The target is a pentapeptide repeat protein from Nocardia tenerifensis, possibly one domain of it: MDGTDLTSANLAGANLCHASLIGALLTGSNLAAADFTGADLSDADLTDAVIAGAHWGEIKYSVNTKWPSGFRPPVSR
The starting binder is an antibody Fv, a heavy chain (H:) paired with a light chain (L:): VH: EVQLVESGGGLVQPGGSLRLSCAASGFTFSKYGMSWVRQAPGKGLEWVASIDIYDGSTDYADSVKGRFTISADTSKNTAYLQMNSLRAEDTAVYYCARVEKGLQVFVLWGQGTLVTVSS VL: DIQMTQSPSSLSASVGDRVTITCRASQDIEEYLAWYQQKPGKAPKLLIYSADELLSGVPSRFSGSGSGTDFTLTISSLQPEDFATYYCQQTEETPWTFGQGTKVEIK

Predicted structure:
């Protein structure tokens, strides 16, 4: 799903384990309770996304990955 | 072209006020935070203040709390540092830096603007 | 507040030397540690984030290591352009404090 435009998409509870989301546009999306375990979020844009209850185990990301206000990502794998 | 340009530095007396500006260009301002980091002559780096452009939340170093106010105007892609009740120890080069939210590191920096607080 | 202590405060080295700079945090900061390089009259430049992640475009002779409280910046073979002052910064919590700096000078 690299570079996919998912701006404002409803992905609540989605299984995104091990997904390749490199450069994905997730701005303003609903990611509540989504599972990102093992996903690659390098250069992805999660600004303004709703992430309550999401799972972030072993994620990969870059310095260019954009995070919602107030979220601190775990250390990149 | 991606850049930050500070302005507004100068000479001011103790107890005075000064307003610094940081004009941003070449990136989407609302996706980032902005920080001011200062460096006294011959000394190290000291974080001063940060603002999250999206939600407006702010944080300050204890040494400036109650005296300095960070703000932003998204219509102008500009962050500001209002400095009141200035003291000699506030003399420094003031850098603005773009905050990479989440990681809270500073990738993009301005050139700096000198503030001298002296009688 | 988290205090960051760098060692040494300054060092002299020759081109080709291996240079090691340490940074110690007053409390556990996991891997939320960045390294910056600053040359006189210039703004700092980010080299490393998350303790060991090299920023794109930074030469591979720079590396970082450590977790918890003890961190190291290594320059494997010092080059003329590496003579500068280096700062660590914790990114765990505000206030985001810097180490006092380490000046690397030509011997």
């Amino acid at each position: 799903m690299d570079g996919t435009d998912l701006t404002s998409a409803n992905l609540a509870g989605a299984n995104l384990c091990h997904a390749s989301l490199i450069g994905a546009l997730l701005t303003g999306s609903n990611l509540a309770a989504a599972d990102f375990t093992g996903a690659d979020l390098s250069d992805a844009d999660l600004t303004d996304a709703v992430i309550a209850g999401a799972h972030w185990g072993e994620i990969k990301y870059s310095v260019n990955t954009k995070w919602p206000s107030g979220f601190r990502p775990p250390v990149s794998r | 072209e991606v850049q930050l340009v500070e302005s507004g530095g100068g000479l001011v007396q103790p107890g005075g006020s000064l307003r610094l500006s940081c004009a941003a260009s070449g990136f989407t301002f609302s996706k980032y935070g902005m920080s001011w980091v200062r460096q006294a002559p011959g000394k190290g780096l000291e974080w001063v203040a940060s603002i999250d452009i999206y939600d407006g939340s702010t944080d300050y170093a204890d040494s400036v709390k109650g005296r300095f106010t960070i703000s932003a105007d998204t219509s102008k892609n500009t962050a500001y540092l209002q400095m009141n009740s200035l003291r000699a120890e506030d003399t420094a080069v003031y850098y603005c830096a773009r905050v990479e939210k989440g990681l809270q590191v500073f990738v993009l920096w301005g050139q700096g603007t000198l503030v001298t607080v002296s009688s | 507040d988290i205090q960051m202590t760098q060692s040494p405060s300054s060092l002299s080295a020759s081109v080709g030397d291996r240079v090691t700079i340490t940074c110690r945090a007053s409390q556990d900061i996991e891997e939320y540690l960045a390294w910056y390089q600053q040359k006189p009259g210039k703004a700092p430049k980010l080299l490393i984030y998350s303790a060991d992640e090299l920023l794109s475009g930074v030469p591979s002779r720079f590396s970082g290591s450590g977790s918890g409280t003890d961190f190291t910046l290594t320059i494997s073979s010092l080059q003329p352009e590496d003579f500068a002052t280096y700062y660590c910064q914790q990114t765990e919590e505000t206030p985001w404090t810097f180490g006092q700096g380490t000046k690397v000078e030509i011997k």

Residues are counted straight along each chain as shown, not by an antibody numbering scheme. Residues with a prefix belong to the binder; those called "target" belong to the repeat protein.

The site is made of target loops. Most of it is the stretch from I59 to R77, with D45, T47 and D48 at one edge. It mixes positive charge (K66, R72, R77), greasy or aromatic patches (Y61, V63, W67, V75) and prolines (P73, P74). In the starting pose the heavy chain covers D45, K66 and S69, the light chain covers R72 and V75, and both reach V63. Everything said here about structure and binding is a plausible computed prediction that no experiment has checked.

## H:K101H

H:K101 sits in CDR-H3, the heavy chain's third loop. The swap trades a long, flexible, charged chain for a compact ring. Choose one label for H:K101H: beneficial, detrimental, or neutral.

Detrimental, by a wide predicted margin. In the parent sequence, K101 hydrogen-bonds to target S69. With H101 the model can't settle on a reliable placement, so there are no new contacts to trust. One inference is that a stiff ring is harder to fit here than a slender chain. K101 stays.

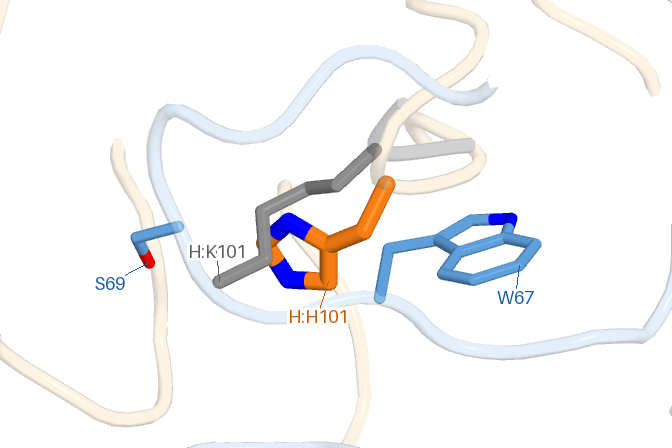
Close-up of H:K101H near target W67 and S69, with the old side chain in gray, the new one in orange and the target's residues in blue. These views use one predicted model apiece and draw its polar contacts as dashes; the text follows the consensus of the predictions, so the two can differ.

## H:Y32L

H:Y32 is in CDR-H1. L is also greasy, but has no ring and no hydroxyl. How is binding affected by H:Y32L?

Negatively, and the predicted drop is large. Y32 lies against target K66 in the parent sequence, while the L32 version gives no dependable pose. An aromatic face can sit favorably beside a positive charge and L has none to offer, which may be the reason. The parent sequence keeps Y32.

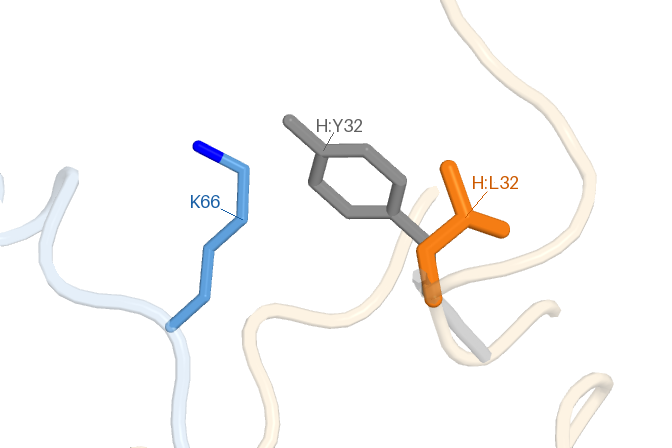
Close-up of H:Y32L, laid onto the earlier design's pose, with target K66.

## H:G102E

H:G102, next to K101 in CDR-H3, has no side chain at all. E adds a long one with a negative charge, on a site rich in positive charge. What happens to binding if we go with H:G102E?

It gets much weaker, according to the prediction. G102 only grazes target W67, F71, R72 and P73, so little contact is given up directly. Yet with E102 the predicted complex loses its definition. Probably the added bulk is the trouble, in a spot where the loop runs close to the target. G102 remains.

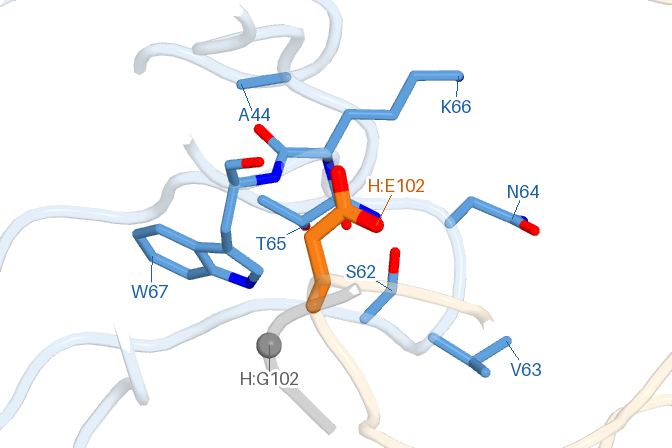
Close-up of H:G102E, laid onto the earlier design's pose, among target residues including V63, K66 and W67.

## L:E31G

L:E31 is in CDR-L1. The swap removes its whole side chain, charge included. Choose one label for L:E31G: beneficial, detrimental, or neutral.

Beneficial, as predicted. E31 rests against target V75, and G31 keeps only a light touch there. Elsewhere, H:L103 picks up contact with target P73. A charged side chain is a poor partner for greasy V75, so losing it may cost little and relieve a mismatch. L:E31G joins the parent sequence.

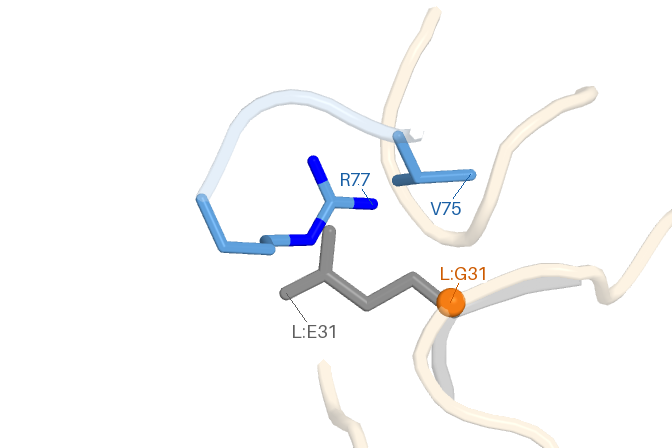
Close-up of L:E31G beside target V75 and R77.

## L:Y32N

One position along in CDR-L1 is L:Y32. N is still polar, but smaller and without a ring. How is binding affected by L:Y32N?

Negatively, with a large predicted loss. Y32 does several jobs in the parent sequence: it lies against target R72 and V75, hydrogen-bonds to R72, and hydrogen-bonds to the backbone of P73. The N32 version yields no pose worth reading. N is likely too small to cover the same surface. Y32 stays.

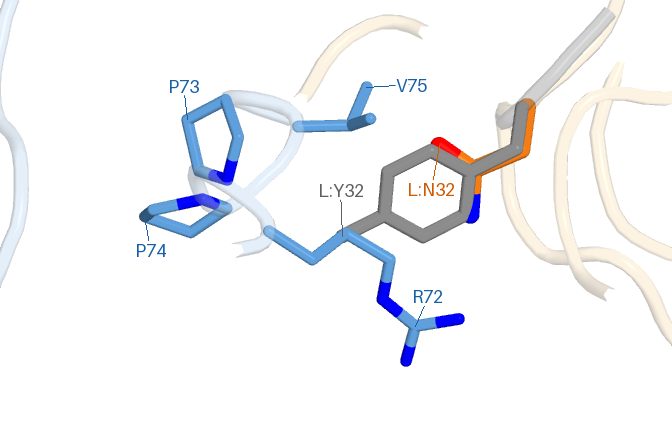
Close-up of L:Y32N, laid onto the earlier design's pose, with target R72, P73, P74 and V75.

## H:K101S

Back to H:K101, this time with a short, uncharged, polar replacement. What happens to binding if we go with H:K101S?

It improves, in the model's estimate. The hydrogen bond from K101 to target S69 goes. In its place, S101 sits against target K66 and hydrogen-bonds to the backbone of W67. H:Y32 also gains a hydrogen bond to K66, while H:K31 gives up its packing against K66 and H:L103 its contact with V63. The gain plausibly comes from a small polar group fitting close to the target where a larger one would not. The parent sequence now carries H:K101S along with L:E31G.

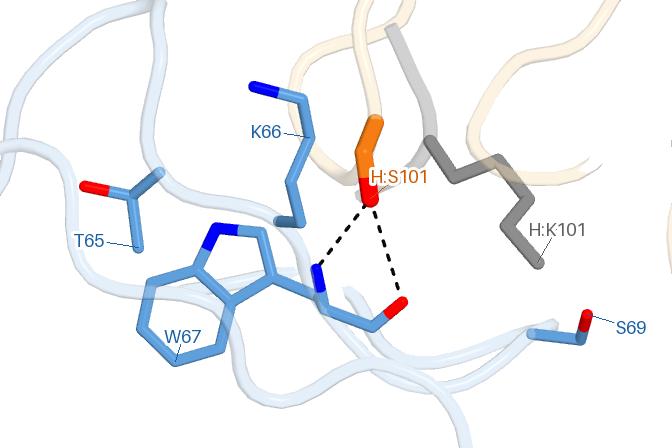
Close-up of H:K101S with target T65, K66, W67 and S69.

## L:S50R

L:S50 is in CDR-L2. R is far longer and positively charged, and target R77 is in the neighborhood. Choose one label for L:S50R: beneficial, detrimental, or neutral.

Beneficial, by prediction. S50 touches only target V75. R50 lies along Y61, V75 and R77, and hydrogen-bonds to Y61 and to the backbones of P74 and V75. Against that, it places like charge close to R77, and L:L55 loses its contact with V63. The likeliest reading is that the added reach and hydrogen bonding outweigh the repulsion. L:S50R is carried forward, making three swaps in the parent sequence.

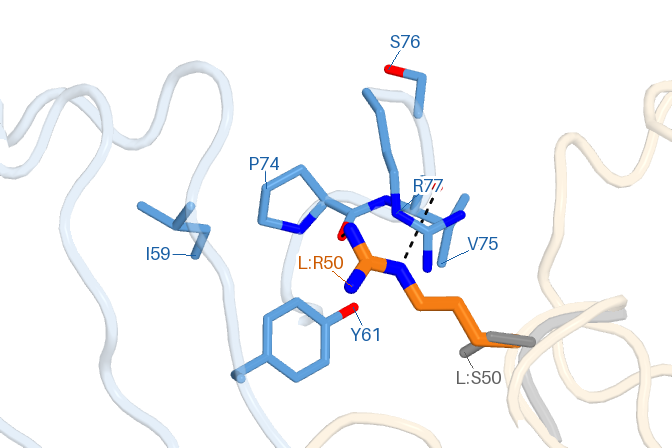
Close-up of L:S50R with target residues including Y61, P74, V75 and R77.

## H:Y32W

H:Y32 comes up again, now with a larger aromatic side chain. How is binding affected by H:Y32W?

Negatively, in a plain but not drastic predicted step down. W32 still lies against target K66, as Y32 does, and L:L55 even regains contact with V63. The contacts therefore don't account for the loss. W's extra size may fit less comfortably, but that is a guess. Y32 is kept.

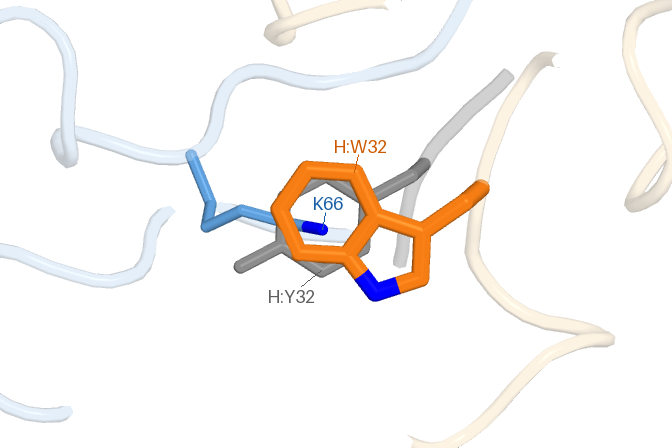
Close-up of H:Y32W with target K66.

## H:L103W

H:L103 is a mid-sized greasy residue in CDR-H3, and W is greasy too, but much bigger. What happens to binding if we go with H:L103W?

Binding is predicted to be far weaker. L103 nestles against target Y61 and P73 in the parent sequence, whereas W103 leaves the model without a trustworthy arrangement. The space beside those two residues is perhaps too tight for a double ring. L103 stays.

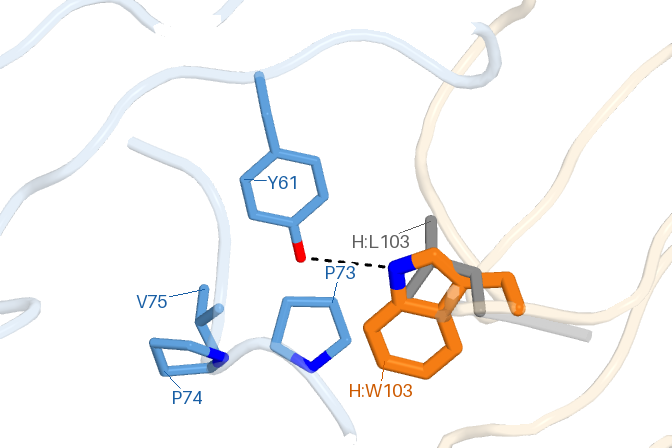
Close-up of H:L103W near target Y61, P73, P74 and V75.

## H:Y32F

F is Y without the hydroxyl, so this swap asks what that one group is worth. Choose one label for H:Y32F: beneficial, detrimental, or neutral.

Neutral, as far as the prediction can tell. F32 rests on target K66 just as Y32 does in the current parent sequence. The ring, rather than the hydroxyl, appears to be what counts here. With nothing gained, Y32 is retained.

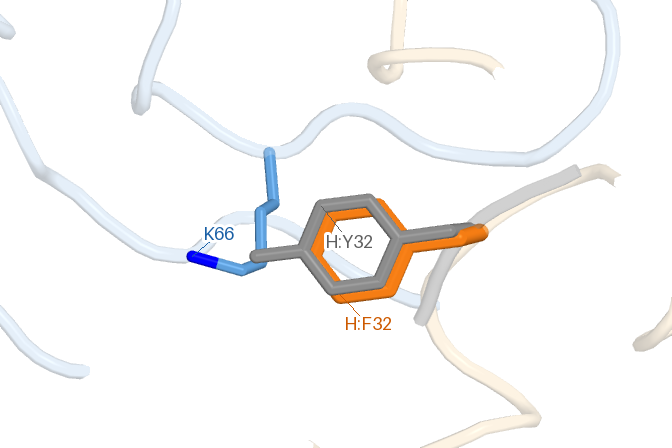
Close-up of H:Y32F with target K66.

## H:S101Y

H:S101 now gives way to a large aromatic residue that still has a hydroxyl. How is binding affected by H:S101Y?

Negatively, and severely so in the prediction. S101's contact with target K66 and its hydrogen bond to the backbone of W67 both vanish, and Y101 merely brushes W67. H:Y54 gains contact with S69 and L:L55 with V63, but these don't make up for it. Y is probably too bulky to sit where S does. S101 stays.

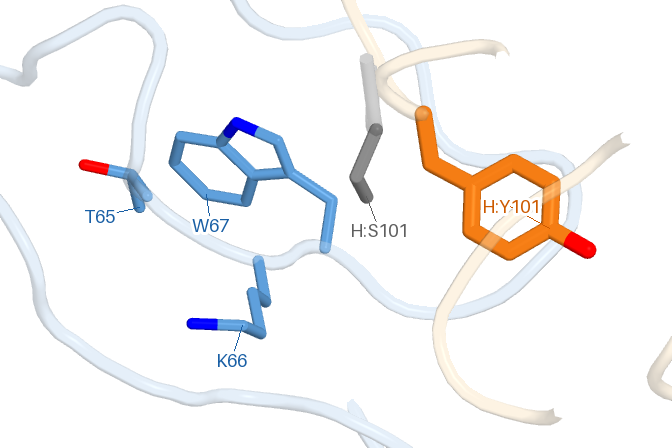
Close-up of H:S101Y with target T65, K66 and W67.

## H:S101H

The same position takes H, a smaller ring than Y's and a polar one. What happens to binding if we go with H:S101H?

It gets weaker, the model predicts, though less dramatically than with Y. Again the contact with target K66 and the hydrogen bond to W67's backbone disappear, leaving H101 with faint touches on W67 and S69. L:L55 regains V63. Ring bulk is once more the likely problem. The parent sequence keeps S101.

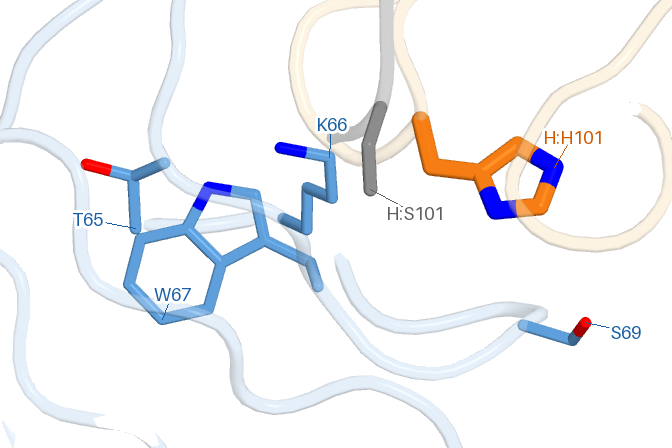
Close-up of H:S101H with target T65, K66, W67 and S69.

## H:G102R

H:G102 is tested with the opposite charge to E. Choose one label for H:G102R: beneficial, detrimental, or neutral.

Detrimental, with a large predicted penalty. In the current parent sequence, G102's backbone hydrogen-bonds to target R72. The R102 version gives no reliable pose. Since negative E and positive R both fail here, size seems a better explanation than charge. G102 remains.

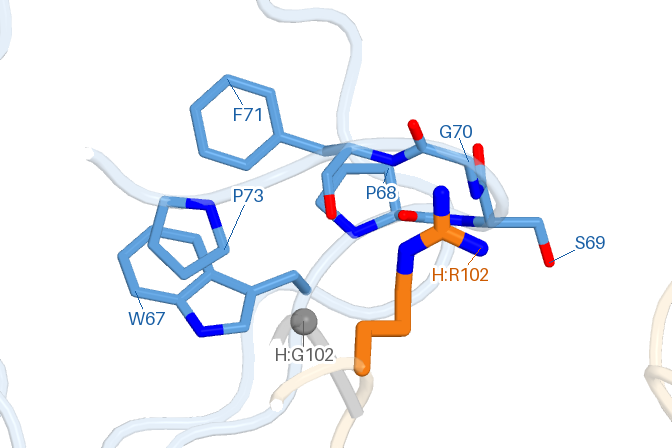
Close-up of H:G102R, laid onto the earlier design's pose, among target residues including W67, S69, F71 and P73.

## H:Q104W

H:Q104 is further along CDR-H3. The swap puts a large aromatic group in place of a flexible polar one. How is binding affected by H:Q104W?

Negatively, and the predicted fall is steep. Q104 has only a passing contact with target R72, and W104 holds no lasting contact with the target. H:L103 and L:L55 both gain V63, so the contacts alone don't explain so large a loss. W's bulk may disturb the loop. Q104 stays.

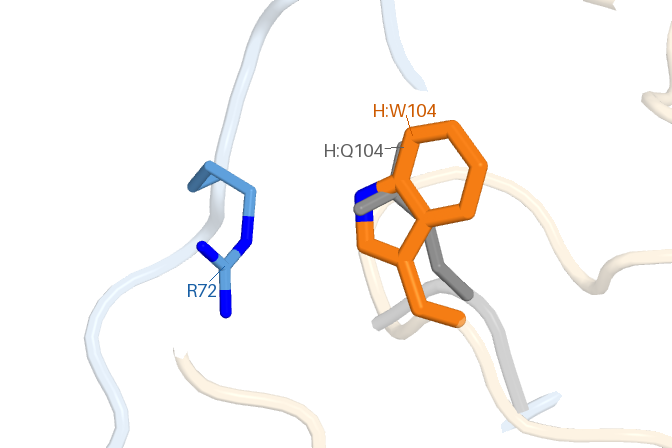
Close-up of H:Q104W with target R72.

## H:L103G

H:L103 now loses its side chain altogether. What happens to binding if we go with H:L103G?

It weakens greatly, in the model's view. L103's contact with target Y61 and P73 has no replacement, and the pose can't be relied on. G offers no greasy surface to cover those residues, which is the probable cause. L103 is kept.

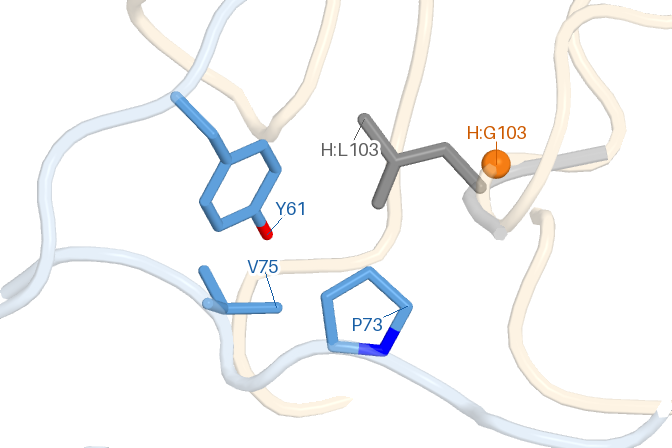
Close-up of H:L103G with target Y61, P73 and V75.

## The final sequence

The best candidate carries L:E31G, H:K101S and L:S50R, and is predicted to bind far better than the starting design: VH: EVQLVESGGGLVQPGGSLRLSCAASGFTFSKYGMSWVRQAPGKGLEWVASIDIYDGSTDYADSVKGRFTISADTSKNTAYLQMNSLRAEDTAVYYCARVESGLQVFVLWGQGTLVTVSS VL: DIQMTQSPSSLSASVGDRVTITCRASQDIEGYLAWYQQKPGKAPKLLIYRADELLSGVPSRFSGSGSGTDFTLTISSLQPEDFATYYCQQTEETPWTFGQGTKVEIK

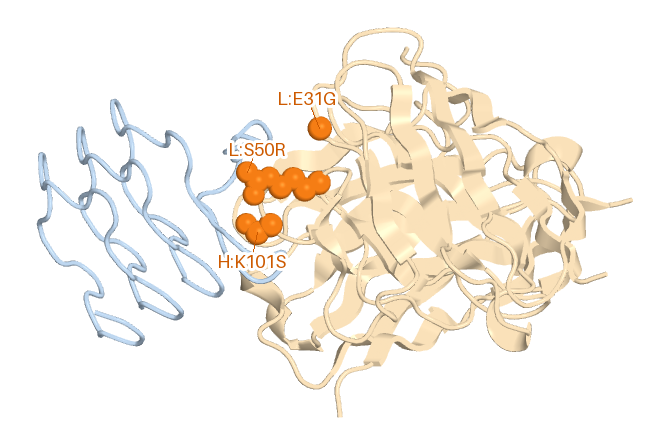
The whole final complex, with the target in pale blue, the binder in pale orange and the side chains that differ from the start as orange spheres.

## What this target wants from a binder

The predictions favor a heavy chain that meets target K66 with a single aromatic ring at H:32. Y and F do equally well there, W is worse and L much worse. At H:101 they favor something small and polar: S beats K, and the rings of H and Y both lose ground. H:102 is best left as G, since long side chains of either charge fail. H:103 calls for a mid-sized greasy residue against Y61 and P73, because W and G both fare badly. W is also best avoided at H:104.

On the light chain, Y at L:32 covers R72 and V75 in a way N does not. G is preferred over E at L:31, beside greasy V75. At L:50, a long R that can hydrogen-bond along Y61, P74 and V75 is favored, despite the nearby positive charge of R77. In the final pose L:D52 and L:E53 form salt bridges with R77, and H:K31 forms one with D45. Opposite charges look well placed there, though no swap tested those three positions.